# Side-chain substitutions in a minibinder against a lysozyme inhibitor protein

A tryptophan sits in a helix near the N-terminus of the target, a C-type lysozyme inhibitor domain-containing protein, and offers a broad aromatic ring to a partner. The rest of the site consists mostly of strands and loops. The starting design was a 79-residue minibinder with a short strand and three helices. All complex structures were predicted, and their effects on binding were computed rather than measured.

Target sequence: MKMWTLAKMSVAAAALSFAASAASASEITIKLPDSVKVSTNSILYKCGAKDLSVTYYNAGDISLAKLELEDETVVASNVISGSGAKYAGSVYIWWTKGKTASLYNLIDNPEEDKPISCVEQ

Starting binder: NNSKNQIDGGISYIEFLLNIFMLEIIQLFRELKREGYSKEEIYRILEEEIEAFFKKNGVSEEDQRKFIELFERYFRKNA

Predicted complex (target, then binder):
Amino acid sequence: MKMWTLAKMSVAAAALSFAASAASASEITIKLPDSVKVSTNSILYKCGAKDLSVTYYNAGDISLAKLELEDETVVASNVISGSGAKYAGSVYIWWTKGKTASLYNLIDNPEEDKPISCVEQ
Amino acid sequence: NNSKNQIDGGISYIEFLLNIFMLEIIQLFRELKREGYSKEEIYRILEEEIEAFFKKNGVSEEDQRKFIELFERYFRKNA
Repeated sequence: MKMWTLAKMSVAAAALSFAASAASASEITIKLPDSVKVSTNSILYKCGAKDLSVTYYNAGDISLAKLELEDETVVASNVISGSGAKYAGSVYIWWTKGKTASLYNLIDNPEEDKPISCVEQ
Repeated sequence: NNSKNQIDGGISYIEFLLNIFMLEIIQLFRELKREGYSKEEIYRILEEEIEAFFKKNGVSEEDQRKFIELFERYFRKNA
């Protein structure tokens, strides 16, 4: 048994309630200068038999992709790539090129060579 | 919709930080493996970093459990 499974279950993480100090503990909000225009665009992809809804946020130099996965929502940040637009968050890489995109799960695909192929609907 | 000056992420601040932190843990794992550290040494180093992050950021027990489960799956398949 891993140390943290037994020892950590009883640790009351402590004293500081950072979630309580945020205006809303359920969602993040990123406020930007009034001069920065925010573009939000949601696209539905077909990834094999499954649908994946992705919301793109662009605001100046900030570029994010929110992935609505089956069991979780992940906000992935734009990272440097040689082509297309590449986003990374948690164990996922989302890499778009035109109307196609590739979803990588680094648990099952640490070599990053067998993505799930997705196509914009 | 370019009239807003804010981005609403649909996840909590702590969940967003954990998404970033998981990537950092994976990058550290890859570096230690490339440097020739043993599986046991890598686990101990990463466990220490994760524990410190949870303490520093007041991560709830539920969020700790979810993160540890994901990390354990990654480590088991890749170490």

The binder's N-terminal segment formed backbone hydrogen bonds with target I28, I30 and L32. Its first helix ran past target V75 and S90 toward E112, while its other helices touched the tryptophan, target W4. Each mutant was made from the baseline, the best design so far, and compared with it. Substitutions always refer to the binder.

## I11V/L23P

Binder I11, in a loop, shared a backbone hydrogen bond with target I28 and rested against target T73 and V75. Binder L23, in the first helix, covered target A88, G89 and S90.

Computed binding went down sharply, and no reliable complex emerged. Valine offers less hydrophobic surface and proline can distort a helix, so this mutant alone could not distinguish the two explanations.

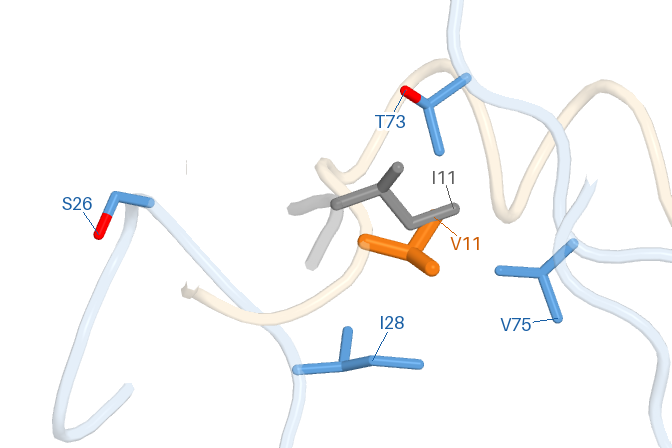
I11V is shown near target I28, T73 and V75, with the old side chain gray, the new one orange and target residues blue. Each close-up shows one of several predicted models, with close polar atoms joined by dashes; the text counts only contacts that most of the models share.

## L23P

Here only the leucine over target A88, G89 and S90 was replaced.

Predicted binding was stronger, and L23P entered the baseline. Proline touched the same residues, but the binder shifted, and its N5 traded a backbone partner, target L32, for target I30. A compact ring may suit this stretch of small target residues. The result also pointed to I11V as the damaging substitution in the previous mutant.

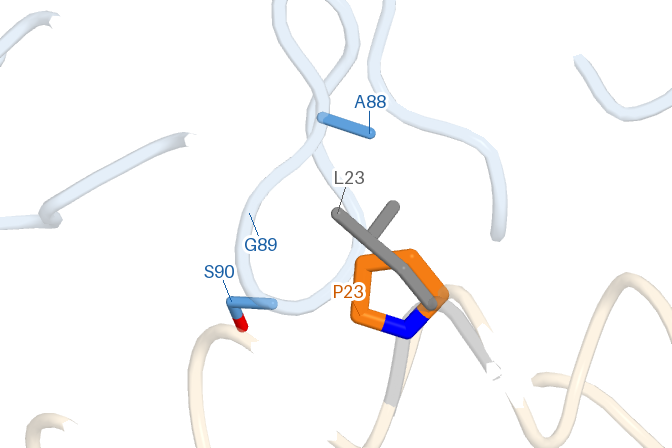
L23P is shown beside target A88, G89 and S90.

## N1L/K4S/P23K

At the binder's N-terminus, N1 grazed target D34 and K4 leaned on target T29. Binder P23 lay against target A88, G89 and S90.

The predicted effect was strongly negative, with no dependable binding arrangement. A long, charged lysine may fit poorly where proline sat, although the terminal substitutions could also have contributed.

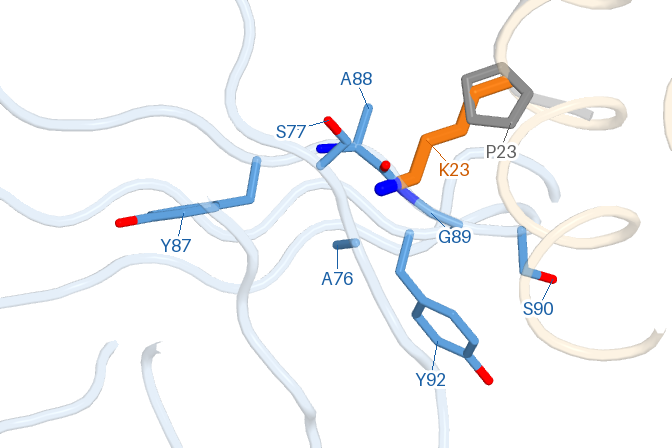
P23K is shown near target A88, G89, S90 and Y92.

## N78Y

Binder N78, at the end of the third helix, touched target P110.

This single substitution was predicted to weaken binding greatly, leaving the complex uncertain. Aromatic rings often stack well on proline, but there may have been too little room for one here.

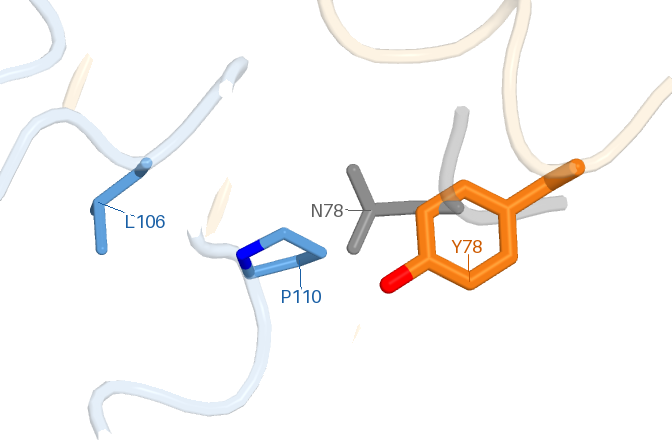
N78Y is shown near target L106 and P110.

## S3D/F16Y

Binder S3 lay against target L32 and D34. From the first helix, binder F16 reached a hydrophobic patch formed by target I28, L64 and V75.

The mutant scored far below the baseline in predicted binding and had no trustworthy pose. Either substitution offered a plausible cause: aspartate could repel target D34, and tyrosine could bury a hydroxyl among nonpolar side chains.

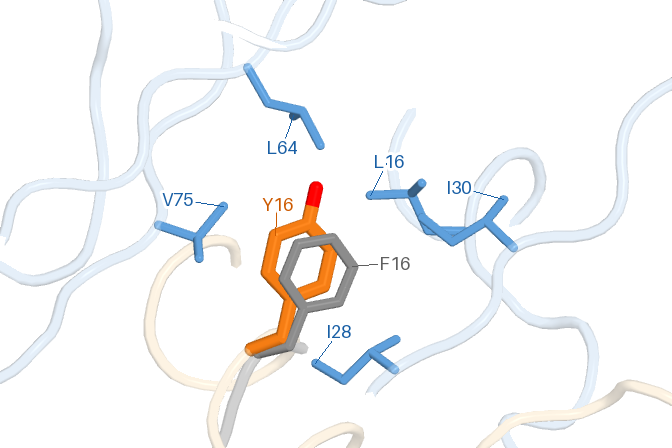
F16Y is shown near target I28, I30, L64 and V75.

## S12V/E49V

Binder S12, just before the first helix, only brushed target I28. Binder E49, in the second helix, had no lasting contact with the target.

Predicted binding was much weaker, and the binder could not be placed with confidence. Those sparse contacts did not explain the loss. Valine's branched side chain may have disturbed the binder's own loop or helix.

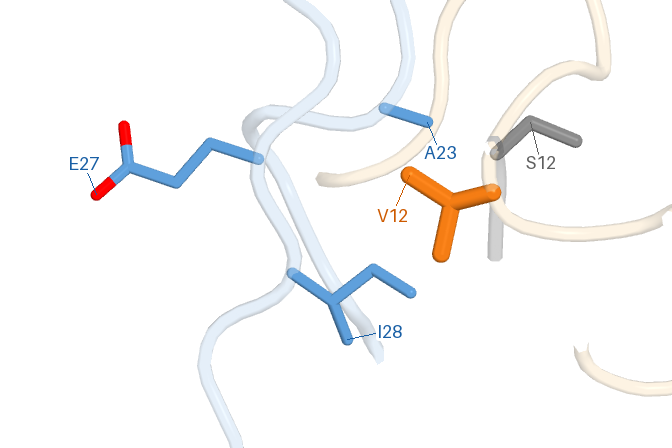
S12V is shown near target A23, E27 and I28.

## Y13V/R30K/N78I

In the first helix, binder Y13 skimmed target I28, while binder R30 formed a salt bridge with target E112 and a hydrogen bond to the backbone of target P110. Binder N78 also touched that proline.

Computed binding fell steeply, with no credible complex. Lysine preserved the charge at position 30, but the other substitutions changed both shape and polarity. No single cause could be assigned, though this was another loss involving replacement of N78.

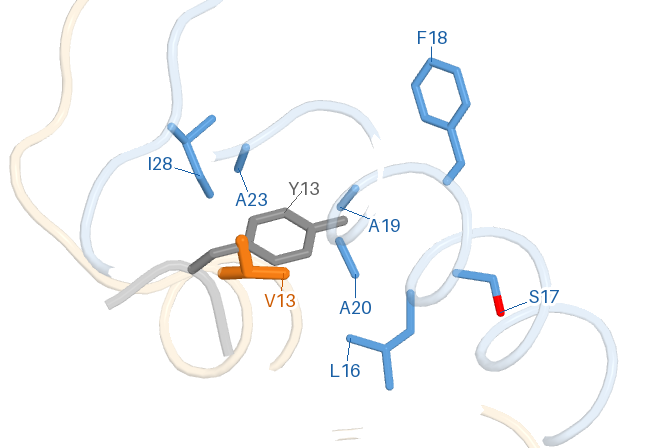
Y13V is shown near target F18, A19, A20 and I28.

## G9S

Binder G9, in the loop after the strand, formed a backbone hydrogen bond with target S26.

Predicted binding was essentially unchanged, and the baseline kept glycine. Serine bonded to the backbone of target I28, and the binder shifted so that its N5 paired with target L32 again instead of I30. These exchanges may have roughly cancelled, and the position evidently had room for a side chain.

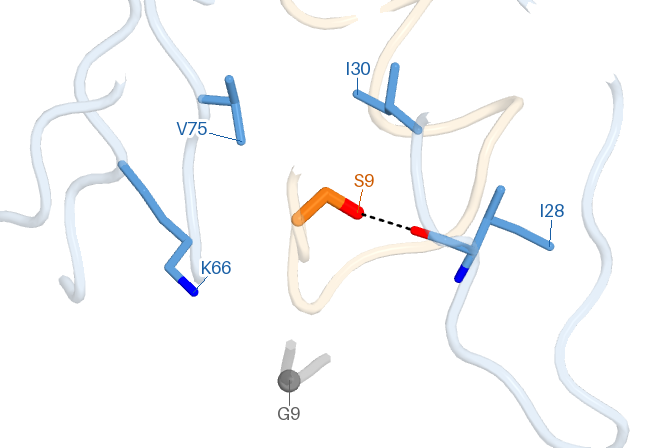
G9S is shown among target I28, I30, K66 and V75.

## N5A/Q6Y/R30V

Binder N5 paired with the backbone of target I30 and touched target V38 and Y57. Binder Q6 formed a hydrogen bond with target E27, and binder R30 engaged target P110 and E112.

Together, the substitutions were predicted to weaken binding severely, and no convincing pose remained. They altered polar side chains at widely separated parts of the interface, so the damage could have arisen in either region.

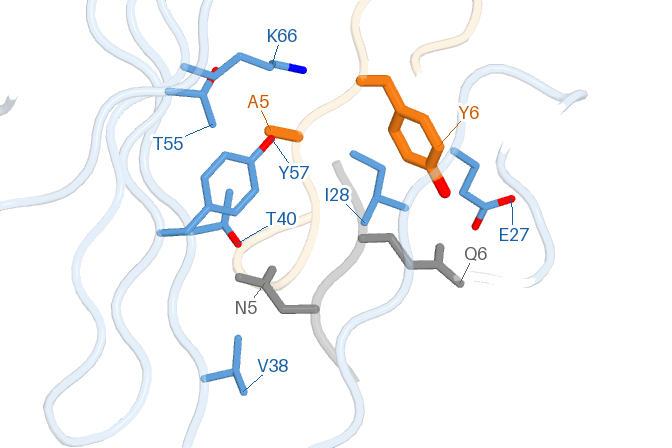
N5A and Q6Y are shown near target E27, I28, V38 and Y57.

## N19S/E24Q

Binder N19, in the first helix, rested on target V74 and shared a backbone hydrogen bond with target S90. Binder E24 had no consistent target partner.

Computed binding went far down. Serine kept the bond to target S90 but lost the contact with V74, glutamine barely reached target A15, and the pose moved. Shortening residue 19 may have removed useful packing, but its effect was not separated from that of E24Q.

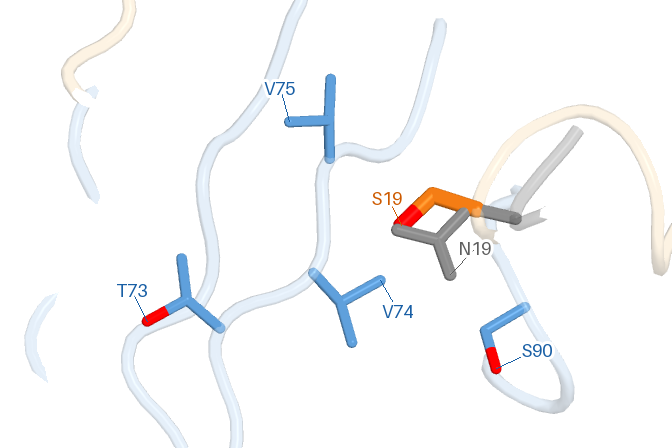
N19S is shown near target T73, V74, V75 and S90.

## R30V

This mutant changed only the binder arginine that paired with target E112 and bonded to the backbone of target P110.

The predicted effect was large and negative, and the complex was no longer well defined. Valine can form neither side-chain interaction, which suggested a need for a long, positive residue here. R30V could therefore have been enough to account for the loss with N5A/Q6Y/R30V.

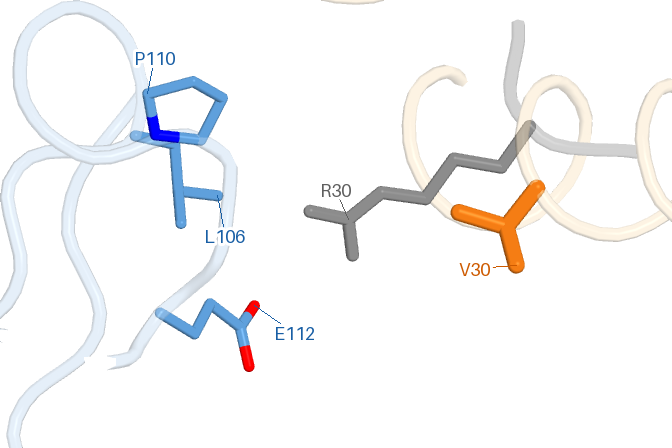
R30V is shown near target L106, P110 and E112.

## Y13K/E49R

Binder Y13 made only glancing contact with target I28, and binder E49 had no stable partner on the target.

Computed binding went up, and both substitutions joined L23P in the baseline. Lysine packed against target I28, presumably through its methylene groups, while arginine made no steady contact. The binder moved, forming backbone bonds from its N5 to target L32 and from its I7 to target I30. Better strand pairing may have helped, but neither substitution could be credited alone.

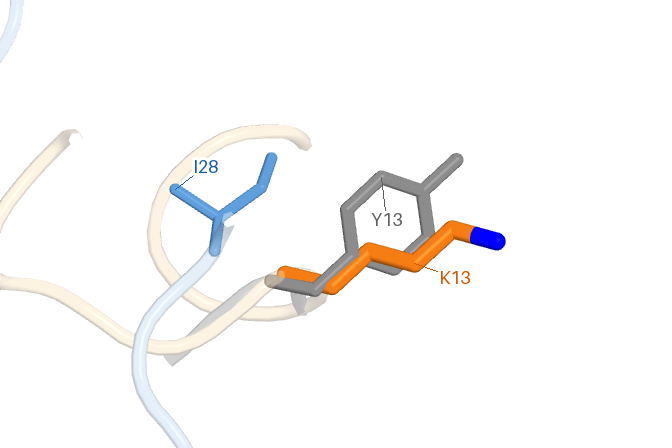
Y13K is shown beside target I28.

## G9L/R30K/N57Y

Binder G9 now shared a backbone hydrogen bond with target I28, and binder R30 formed its salt bridge with target E112. Binder N57, in the second helix, had no regular target contact.

Predicted binding was much stronger, and all three substitutions were carried forward. Leucine nestled among target I28, Y57, L64 and V75, and its backbone bonded to target K66. Lysine retained the salt bridge, while the binder's new tyrosine found no steady partner. Filling a hydrophobic space that glycine left open was the likeliest explanation, although G9L was not tested alone.

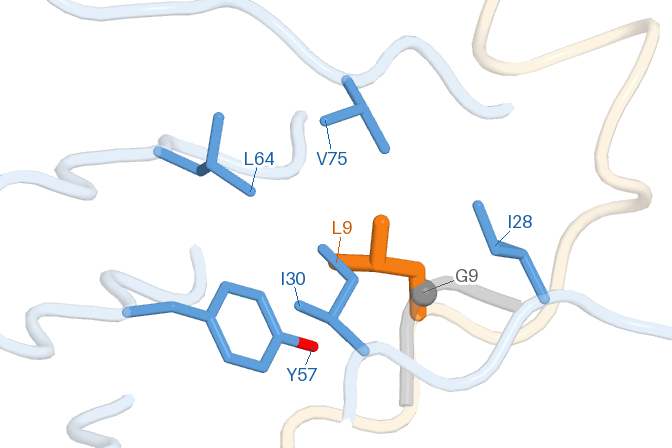
G9L is shown among target I28, I30, Y57, L64 and V75.

## I7F/I11Y/I68V

Binder I7, in the strand, paired with target I30 and touched target L32 and Y57. Binder I11 bonded to target I28 and lay on target T73 and V75. In the third helix, binder I68 met target W4.

The mutant scored well below the baseline in computed binding, a large loss despite new contacts. Phenylalanine reached target V38 and L64, tyrosine bonded to the backbones of target T73 and V75, and valine still touched target W4. However, binder L9 lost target V75, and binder N5 lost its bonds to target P33 and V36. The larger rings may have displaced their neighbors.

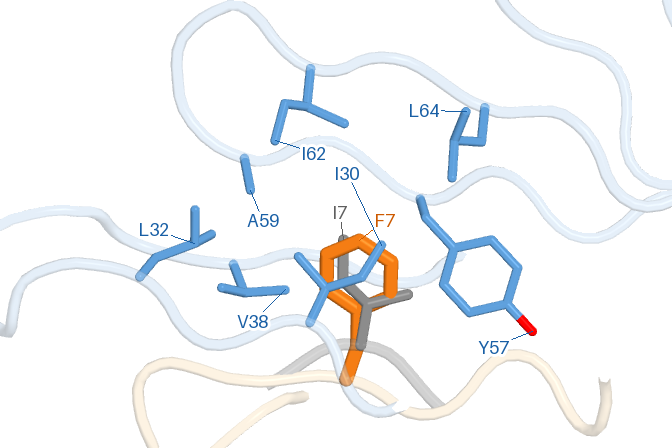
I7F is shown near target I30, L32, V38, Y57 and L64.

## Y43W/Y74I

Binder Y43, in the second helix, rested against target M3 and W4. Binder Y74, in the third, touched target L106.

The pair was predicted to weaken binding greatly. Tryptophan made no lasting contact, and isoleucine met target E72 instead of L106. As the pose shifted, binder L9 and F16 both lost target L64. One or both tyrosines may have helped position the binder over the hydrophobic patch.

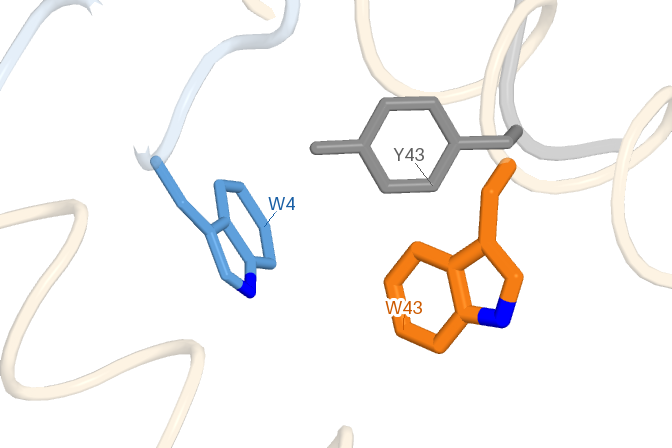
Y43W is shown near target W4.

## P23R

Binder P23 still sat over target A88, G89 and S90.

With arginine there, computed binding dropped markedly. The new side chain touched the same residues, but binder L9 and F16 lost contact with target L64. Proline had outscored leucine, and the mutant containing lysine had also fared poorly, so a compact residue seemed to seat this helix best.

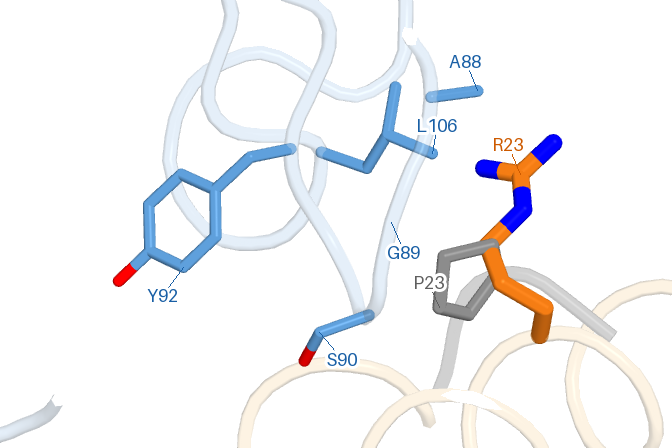
P23R is shown near target A88, G89, S90 and Y92.

## I68L

Binder I68 was one of the side chains gathered around target W4.

The predicted effect was about neutral, and isoleucine stayed in the baseline. Leucine no longer touched target W4 consistently, and neither did binder I50 or E51, while binder M22 gained target V91. Either that gain compensated, or these particular tryptophan contacts contributed little.

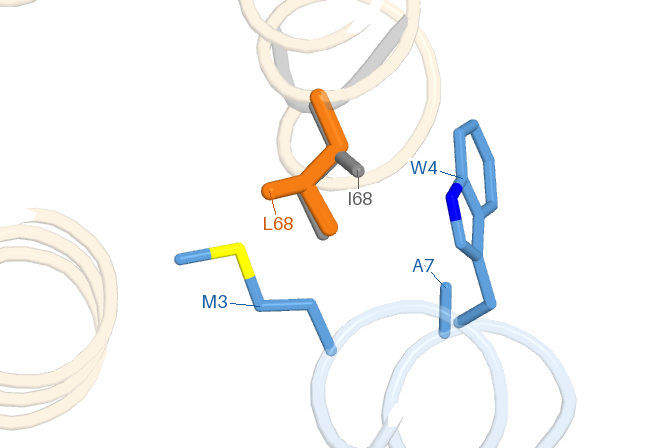
I68L is shown near target M3, W4 and A7.

## E61A

Binder E61, in the third helix, had no persistent contact with the target.

Computed binding stayed about level, and the substitution was not kept. Alanine also remained out of steady contact, as might be expected for a small, helix-compatible residue away from the interface.

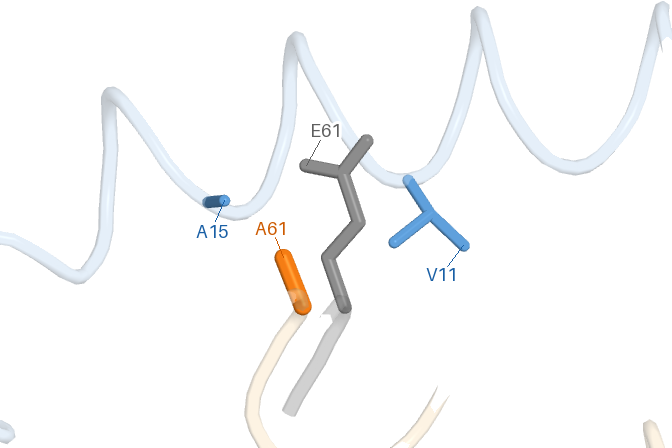
E61A is shown with target V11 and A15.

## The resulting design and the target's preferences

The best design came from the G9L/R30K/N57Y mutant and carried G9L/Y13K/L23P/R30K/E49R/N57Y relative to the start. Its predicted binding was much stronger than that of the starting design, and its interface was modelled with confidence.

Final binder: NNSKNQIDLGISKIEFLLNIFMPEIIQLFKELKREGYSKEEIYRILEERIEAFFKKYGVSEEDQRKFIELFERYFRKNA

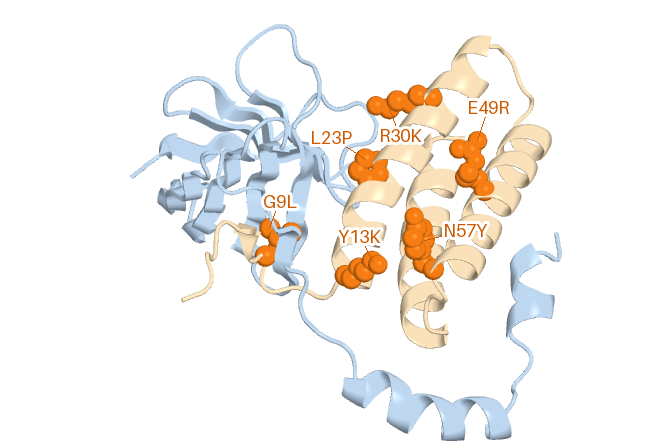
The whole final complex is shown with the target pale blue, the binder pale orange and the side chains that differ from the start as orange spheres.

The predictions favored backbone pairing from binder N5, I7 and I11 to target L32, I30 and I28, supported by hydrophobic packing around target I28, Y57, L64 and V75. Leucine at binder position 9, isoleucine at 7 and 11, and phenylalanine at 16 supplied that packing. The case for isoleucine over valine at 11 was the most direct, as the other positions changed to these or from these only alongside other substitutions.

Along the first helix, the predictions favored a compact proline at binder position 23 over target A88, G89 and S90, and a long, positive side chain at 30 facing target E112. Binder N19 against target V74, Y43 against target W4 and Y74 against target L106 also appeared worth keeping, on less direct evidence. Some other contacts with target W4 could be lost at little predicted cost.

The predictions argued most clearly against valine at binder positions 11 and 30, arginine at 23 and tyrosine at 78. More tentatively, they disfavored aromatic rings at 7 and 11, a hydroxyl on the ring at 16, and substitutions that drew L9 and F16 away from the target's hydrophobic patch.